# Side-chain changes in an antibody Fv directed at RimM

The target was ribosome maturation factor RimM.

Target sequence: MPPPTASTPDDSADPGPDFADVPPTDLVKVGFIFRPHGLDGELKIDPSATDDPARFEVLPTVFVGPHPRRVVRHDIASVRYQKTKRGITVILGLDGIVDRDDAEAVAKMDVFATEAALGLEDDELFADDLVGWTVVTEEGAVQGTVADFMEMPAQDLFVVRTPEDTEAMIPAIDDFIIEIDEEAERIVVRPIDGLMDA

Starting Fv, with each chain numbered sequentially: VH: QVQLVQSGAEVKKPGASVKVSCKASGYTFDDNPLHWVRQAPGQGLEWVGWIIPNVDLPFYAQKFRGRVTMTRDTSISTAYMELSRLRSDDTAVYYCARLGHGRKSKAFGYWGRGTLVTVSS VL: QAVLTQPPSVSGAPGQRVTISCTGSSSGIASDAYVHWYQQLPGTAPKLLIYGNNNRPSGVPDRFSGSKSGTSASLAITGLQAEDEADYYCQSTDPKNRDYVFGGGTQLTVL

Computed backbone of the complex, before any changes:
């Protein structure tokens, strides 16, 4: 997590987290951040949005923000659980949230996970399954093959190796990915003005 | 430093039950999940389930539901796994394990030495 | 049901490079899931070797490295040594079934 804008003692507003430019479209709320827990950046989470606080035991990554279109992606570093009079509270450690000040910056925000990470979607293709598939335009012109899938803070990217043995990046979003044809093992993309320009 | 000390080897007959213990030290046992993983002779690792001690919240792999029970005694920082209606193919080393702390931490950083359970007629 | 597939065995001579693959079914490894690797010497508990696709815990030599591309992960061992002869397991999570999944294991033989 980048540091806040340089500040003085009277900087009354933290500019806030650097929210993702293009958040995942399938985010579901899984928790609410009450407040910091301790001095080492842990967060006290109300997990009641999911009815299953142990979902945090299998989730590798969450998204934090005031709503699903304004989120920051965080890997889960640790999960602990506490029993209270009102049920189970989750104590969550996140990469990039390392002290109480970091934790205060996200207090009162929501915690989200993708439908895929929650196992809510039956037998969907994952982007990693597409490595080696052919990338074509809507007209059928071959652009290359999928060489890799990169997880990025703002959005995920396909790496396409062109016939010229160069690599191009395609955002894994509907604006560029027209069709994923599992039977033909190919991805149909919109004509890509920037793909071949590197 | 985290230590997980397991109970000794067991020999059981088919149809019996076995209860394996895992005493934890070097961390806060109560609010950290503890997992169980088994390994039959010459075979791979197989996840059995977890228990979250302070909330008494177990979760079992589907293969073991109905036969496994995971419990704990928080006063002595000890977790237990009980497997009932034993079959010969339950012969395995049973490990307790804990997730490591740190980045991308869904990895088992800490393991007990294992408890051999032999089921023979 | 998630499945992580590893070759049952690999071999190499001292000083060589070997790789061990770990490939998930489409339902087993999500694109945002991480793959972890364990070394198991005969008669011992598994030892964490690589976590989060490509991170080494303290004490693991830098000749061990990991990578992940799509639903496929790879453990590479360079400068192969006799003490590397062991079983190697990959592991990930399966969010659909809320469980932890290990690969079938790979026996590495040093020739």
């Amino acid at each position: 997590m980048p540091p806040p804008t340089a500040s003085t003692p009277d900087d009354s507003a933290d500019p806030g987290p650097d929210f993702a430019d293009v958040p995942p479209t399938d985010l579901v709320k899984v928790g609410f951040i009450f407040r910091p827990h301790g001095l080492d950046g842990e967060l006290k989470i109300d997990p009641s949005a999911t009815d299953d606080p142990a979902r945090f035991e299998v989730l590798p990554t969450v998204f934090v923000g005031p709503h699903p279109r304004r989120v920051v992606r965080h890997d889960i570093a640790s999960v602990r659980y506490q029993k209270t009079k009102r049920g189970i509270t989750v104590i969550l450690g996140l990469d990039g949230i390392v002290d109480r000040d970091d934790a205060e910056a996200v207090a009162k925000m929501d915690v989200f996970a993708t439908e895929a990470a929650l196992g809510l979607e039956d037998d969907e293709l994952f982007a990693d399954d597409l490595v080696g598939w052919t990338v074509v335009t809507e007209e059928g012109a071959v652009q290359g093959t999928v060489a890799d899938f990169m997880e990025m803070p703002a959005q995920d990217l396909f790496v396409v190796r062109t016939p010229e043995d160069t690599e191009a990046m395609i955002p894994a979003i509907d604006d560029f990915i027209i069709e994923i044809d599992e039977e033909a093992e190919r991805i149909v993309v919109r004509p890509i003005d920037g793909l071949m320009d590197a | 430093q985290v230590q997980l000390v397991q109970s000794g080897a067991e020999v059981k007959k088919p149809g019996a039950s076995v209860k394996v213990s895992c005493k934890a030290s070097g961390y806060t046992f109560d609010d950290n999940p503890l997992h169980w993983v088994r390994q039959a002779p010459g075979q791979g690792l197989e996840w059995v389930g977890w228990i979250i001690p302070n909330v008494d919240l177990p979760f079992y792999a589907q293969k073991f539901r109905g036969r496994v029970t995971m419990t704990r005694d928080t006063s002595i920082s000890t977790a237990y796994m009980e497997l009932s209606r034993l079959r010969s193919d339950d012969t395995a080393v049973y490990y307790c394990a804990r997730l490591g702390h740190g980045r991308k931490s869904k990895a088992f950083g800490y393991w007990g030495r294992g408890t051999l359970v032999t089921v023979s007629s | 049901q998630a499945v992580l597939t590893q070759p049952p065995s690999v071999s190499g001579a001292p000083g060589q490079r070997v790789t061990i693959s770990c490939t998930g079914s489409s339902s087993g490894i999500a694109s945002d899931a991480y793959v972890h690797w364990y070394q198991q010497l005969p008669g011992t508990a598994p030892k964490l070797l690589i976590y989060g696709n490509n991170n080494r815990p303290s004490g693991v030599p830098d000749r061990f490295s990991g990578s992940k591309s799509g639903t496929s992960a790879s453990l590479a061992i360079t400068g192969l040594q006799a003490e590397d002869e062991a079983d190697y397991y990959c592991q990930s999570t399966d969010p659909k079934n809320r469980d932890y999944v290990f690969g079938g294991g790979t026996q590495l033989t040093v020739l």

Every structure and binding outcome here came from prediction, with no experimental measurement.

## Heavy Asp31→Ala and Ser105→Pro

Heavy Asp31→Ala with heavy Ser105→Pro scored below the starting design. Heavy Asp31 had formed a salt bridge with target Arg80, and heavy Ser105 had rested against target Ala77. The variant could not be placed reliably on RimM. Loss of the charge pair was a plausible cause, but its effect could not be separated from that of the proline.

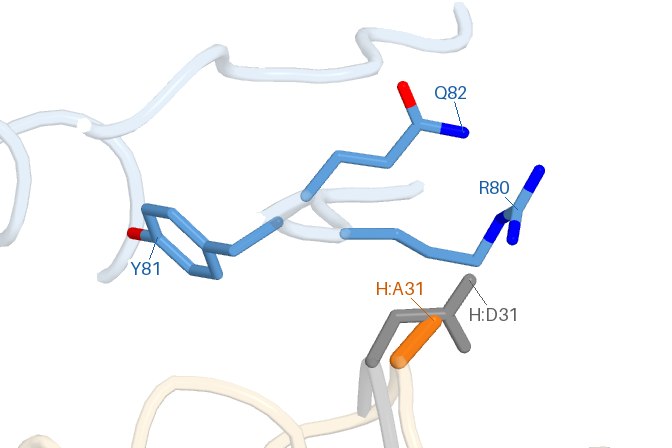
Heavy Asp31→Ala beside target Arg80, Tyr81 and Gln82, with the old side chain in gray, the new one in orange and target residues in blue. Throughout, dashed lines are the polar contacts of just the one model drawn; a bond that most other predictions lack is treated as absent in the text.

## Heavy Leu57→Met

Heavy Leu57→Met was predicted to diminish binding relative to the start. This CDR-H2 leucine had only grazed target Ala54 and Ile88, and the methionine variant gave no dependable binding geometry. Such light contacts did not explain the decline.

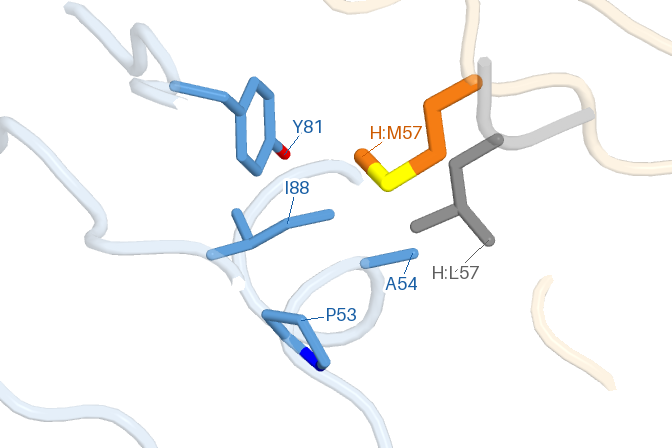
Heavy Leu57→Met near target Pro53, Ala54, Tyr81 and Ile88.

## Heavy Asn54→Gly

With heavy Asn54→Gly, the Fv ranked far worse than the start. The asparagine, in CDR-H2, had hydrogen-bonded to the backbone of target Tyr81. The new complex was too uncertain to interpret, but glycine has no side chain to make such a bond and may also have loosened the loop.

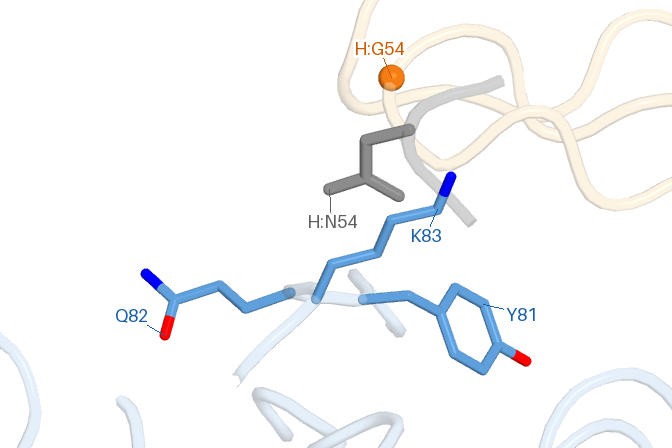
Heavy Asn54→Gly alongside target Tyr81, Gln82 and Lys83.

## Light Arg98→Ile

Light Arg98→Ile was expected to reduce affinity, leaving the start as the running best. The CDR-L3 arginine had made a salt bridge with target Asp52 while lying near the like-charged target Arg55. No trustworthy placement emerged for the variant. The result suggested that the salt bridge was worth more than any relief from repulsion.

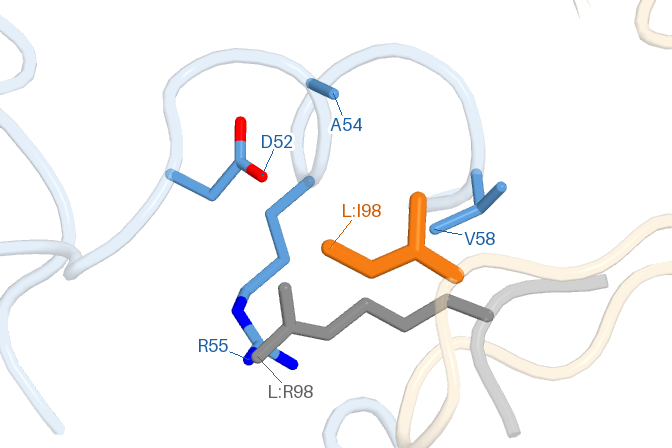
Light Arg98→Ile with target Asp52, Ala54, Arg55 and Val58.

## Heavy Asp31→Glu

Heavy Asp31→Glu scored above the start and was carried forward in the new running best. The CDR-H1 glutamate kept the salt bridge to target Arg80, adding a hydrogen bond to target Gln82 and a backbone-to-backbone bond with target Tyr81. Its extra methylene probably let it reach further along this strand without giving up the charge pair.

The binding orientation also shifted. Light Pro95 came against target Val58 and Leu59, and light Lys96 formed a main-chain hydrogen bond with target Ala117, so some of the benefit may have arisen away from the change.

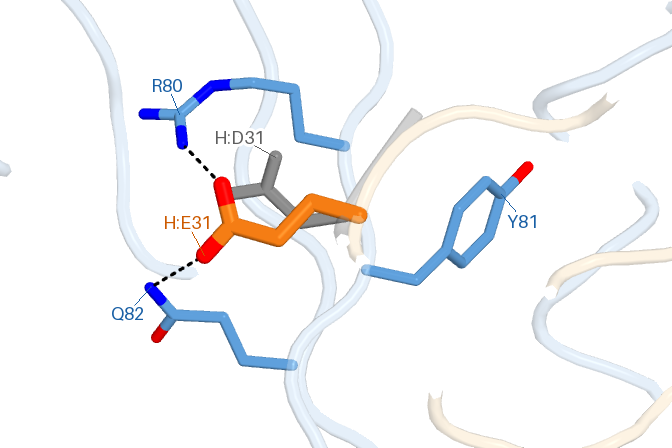
Heavy Asp31→Glu next to target Arg80, Tyr81 and Gln82.

## Heavy Ser105→Pro and light Arg98→Leu

Combining heavy Ser105→Pro with light Arg98→Leu was predicted to be harmful to the running best. Heavy Ser105 had hydrogen-bonded to the backbone of target Ile76 and contacted Ala77, whereas proline only brushed Ile76. Light Arg98 had engaged target Asp52, Arg55 and Val58, but leucine retained just the Arg55 contact. Each change removed a polar interaction, and gains elsewhere, including a hydrogen bond from light Asp32 to target Thr114, apparently did not compensate.

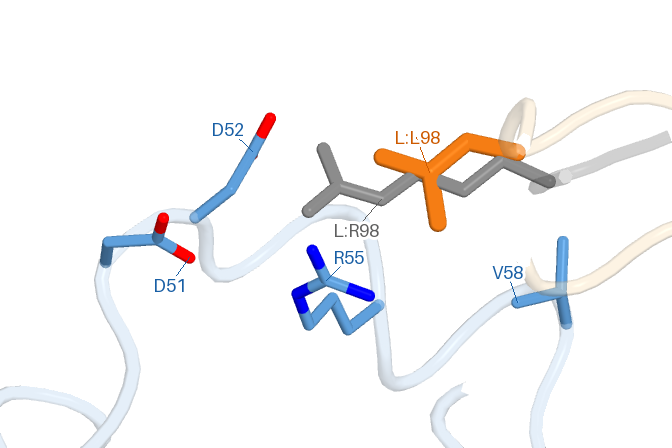
Light Arg98→Leu among target Asp51, Asp52, Arg55 and Val58.

## Light Pro95→Leu

Light Pro95→Leu ranked worse than the running best. The CDR-L3 proline had lain against target Val58 and Leu59, while leucine met target Pro60 instead. Hydrogen bonds from light Thr93 to the target Val58 backbone and from light Lys96 to the target Ala117 backbone disappeared. In this setting, the rigid proline may have held its neighbors in position.

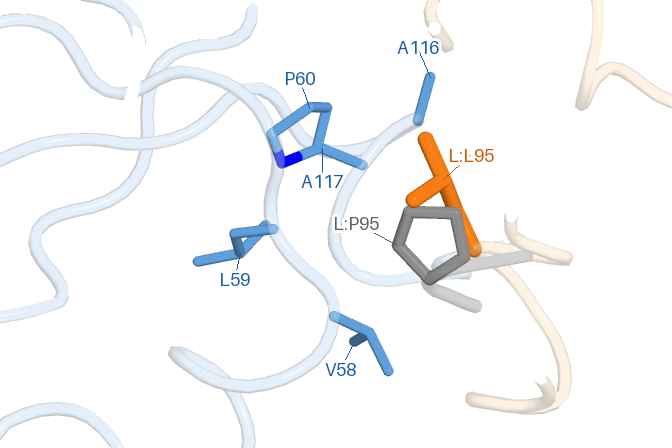
Light Pro95→Leu near target Val58, Leu59, Pro60 and Ala117.

## Light Pro95→Leu and Lys96→Arg

Together, light Pro95→Leu and Lys96→Arg scored far below the running best. The leucine contacted target Val58, Pro60 and Ala117. The arginine formed a salt bridge with target Asp123, replacing the lysine's backbone bond to target Ala117 and its contact with Gly119. Light Thr93 again lost its hydrogen bond. Comparison with the leucine alone suggested that the arginine added to the damage despite its salt bridge, for reasons the contacts did not reveal.

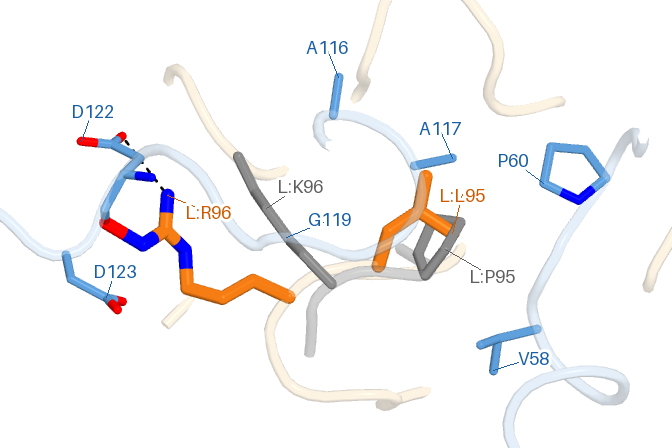
Light Pro95→Leu and Lys96→Arg with target Val58, Pro60, Ala117, Gly119 and Asp123.

## Heavy Pro33→His and light Lys96→Met

The trial of heavy Pro33→His with light Lys96→Met gave a variant expected to have sharply reduced affinity relative to the running best. Heavy Pro33 had sat against target Glu57 and Tyr81, and light Lys96 against target Ala117 and Gly119. The variant's position on RimM was unresolved. A bulkier histidine might have crowded its site, although neither change was tested separately.

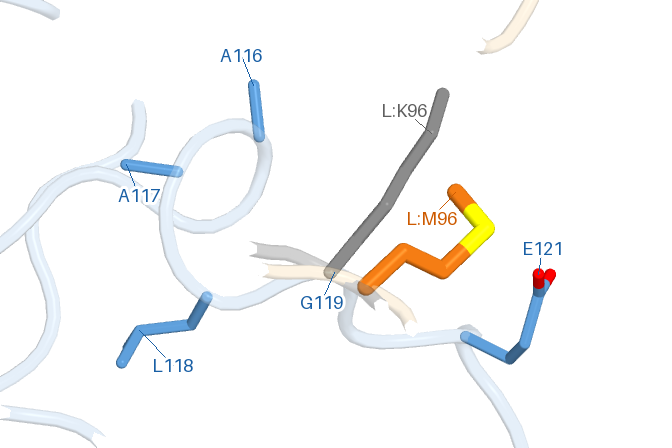
Light Lys96→Met beside target Ala117, Leu118, Gly119 and Glu121.

## Light Arg98→Leu

On its own, light Arg98→Leu ranked far worse than the running best. Leucine touched target Arg55 but gave up the salt bridge to target Asp52, and heavy Gly102 and Ser105 lost their hydrogen bonds to the target backbone. As with isoleucine, the missing positive charge was a likely cause. The contacts did not establish why the penalty had been smaller alongside heavy Ser105→Pro.

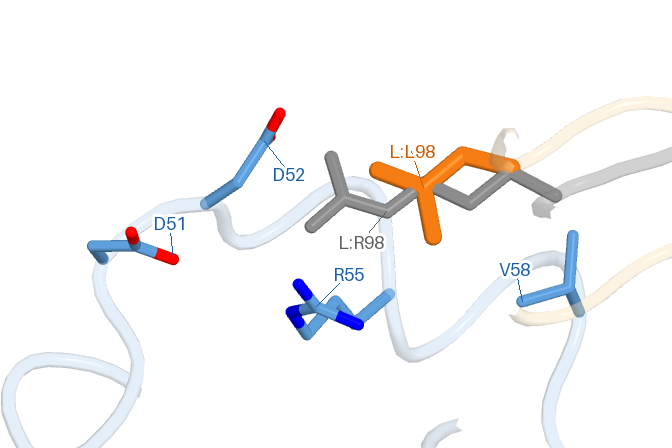
Light Arg98→Leu shown with target Asp51, Asp52, Arg55 and Val58.

## Heavy Ser105→Pro

Heavy Ser105→Pro alone was predicted to diminish binding compared with the running best. Proline, which has neither a hydroxyl nor a backbone NH, lost the serine's bond to target Ile76 and made only faint contact with target Ala77. Elsewhere in CDR-H3, heavy Arg103 gained bonds to the backbones of target Asp40, Leu94 and Ile97, while heavy Gly102 lost its bond to target Ala77. Pairing with the target strand seemed to matter more than these replacements.

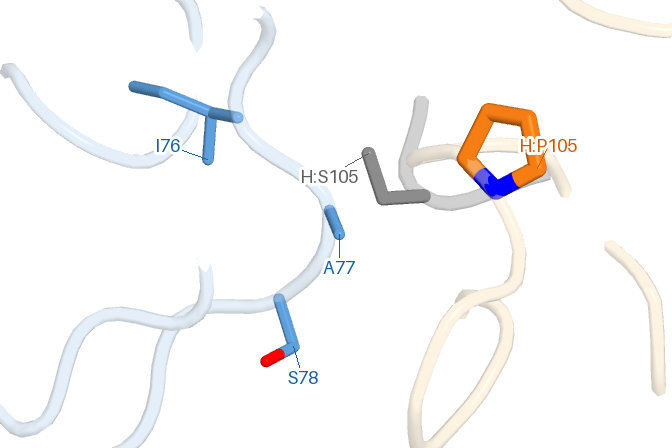
Heavy Ser105→Pro alongside target Ile76, Ala77 and Ser78.

## Heavy Ile52→Phe and light Arg98→Phe

Heavy Ile52→Phe with light Arg98→Phe scored far below the running best. The CDR-H2 isoleucine had rested on target Tyr81, and the arginine had paired with target Asp52. No reliable complex was obtained for the variant. The lost salt bridge and crowding by either aromatic ring could each have contributed.

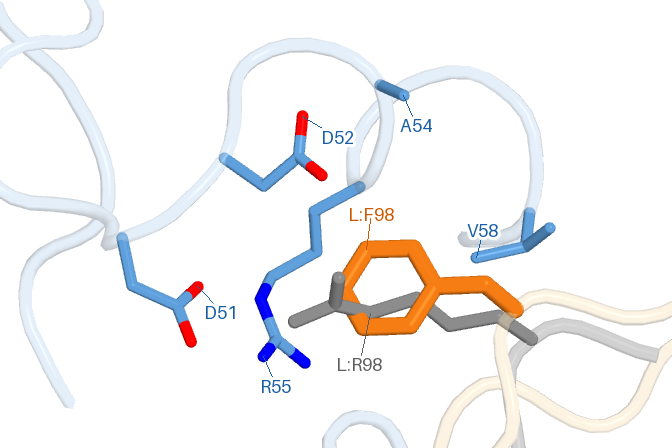
Light Arg98→Phe beside target Asp52, Ala54, Arg55 and Val58.

## Heavy Leu99→Met

The heavy Leu99→Met variant ranked worse than the running best. Both side chains made only marginal contact with target Glu57, but the Fv moved, and heavy Gly102 and Ser105 lost their bonds to target Ala77 and Ile76, respectively. The cost was therefore probably indirect, arising from how CDR-H3 was seated.

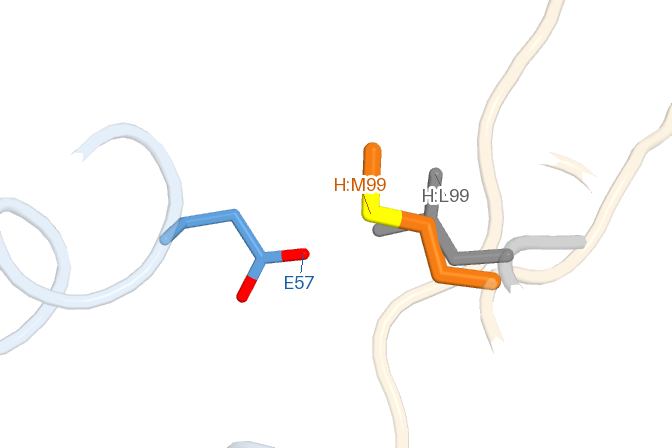
Heavy Leu99→Met near target Glu57.

## Light Tyr34→Phe and Pro95→Leu

Light Tyr34→Phe with light Pro95→Leu was predicted to boost binding over the running best, and both changes were kept. In CDR-L1, phenylalanine gave up the tyrosine's hydrogen bond to target Asp75 but stayed against that residue and also met target Pro60. The leucine contacted target Ala117 in place of Val58 and Leu59. Light Asp32 gained a bond to target Thr114 and heavy Leu99 settled against target Glu57, while heavy Trp50 left target Glu57 and Val58.

Because the leucine alone had been predicted to be harmful, the phenylalanine presumably either outweighed it or allowed it a better nonpolar fit. Without a trial of phenylalanine alone, these explanations could not be distinguished.

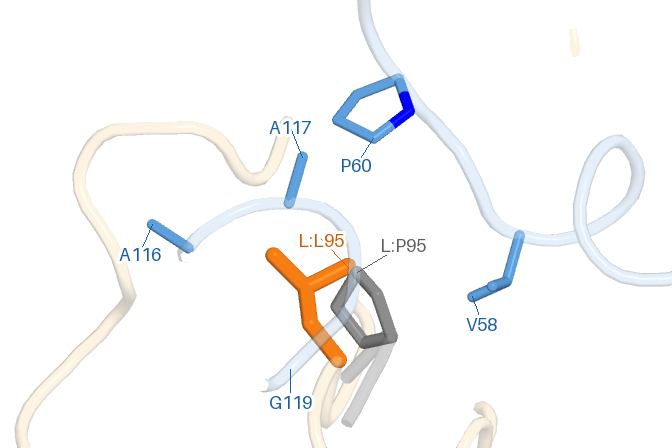
Light Pro95→Leu near target Val58, Pro60, Ala117 and Gly119, with the previous Fv superimposed on the new orientation.

## The final design

The best design overall carried heavy Asp31→Glu, light Tyr34→Phe and light Pro95→Leu. It ranked far better than the start, and its interface was predicted with moderate confidence.

Final Fv: VH: QVQLVQSGAEVKKPGASVKVSCKASGYTFDENPLHWVRQAPGQGLEWVGWIIPNVDLPFYAQKFRGRVTMTRDTSISTAYMELSRLRSDDTAVYYCARLGHGRKSKAFGYWGRGTLVTVSS VL: QAVLTQPPSVSGAPGQRVTISCTGSSSGIASDAFVHWYQQLPGTAPKLLIYGNNNRPSGVPDRFSGSKSGTSASLAITGLQAEDEADYYCQSTDLKNRDYVFGGGTQLTVL

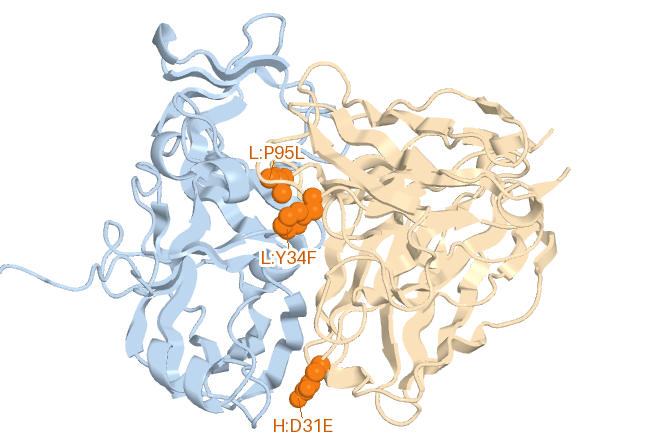
The whole final complex, with RimM in pale blue, the Fv in pale orange and the side chains that differ from the start as orange spheres.

## What the predictions favored against RimM

Along the target strand from Arg80 to Lys83, the predictions favored a long acidic side chain at heavy 31 and a hydrogen-bonding asparagine at heavy 54, with the nonpolar heavy Pro33, Ile52 and Val55 alongside. Around the target helix from Ala54 to Val58, they favored arginine at light 98, paired with target Asp52, while heavy Lys106 and light Tyr100 bonded to the helix backbone. Serine at heavy 105 suited the target backbone near Ile76 and Ala77. Phenylalanine at light 34 and leucine at light 95 were favored as a pair, giving nonpolar contacts with target Pro60 and Ala117.

The changes to avoid, by these predictions, were hydrophobic replacements for light Arg98, glycine at heavy 54, proline at heavy 105, methionine at heavy 57 or 99, and leucine at light 95 without the accompanying phenylalanine. Larger rings at heavy 33 or 52 and replacements for light Lys96 also appeared in poorly ranked variants, although they were tried only in combination with other changes.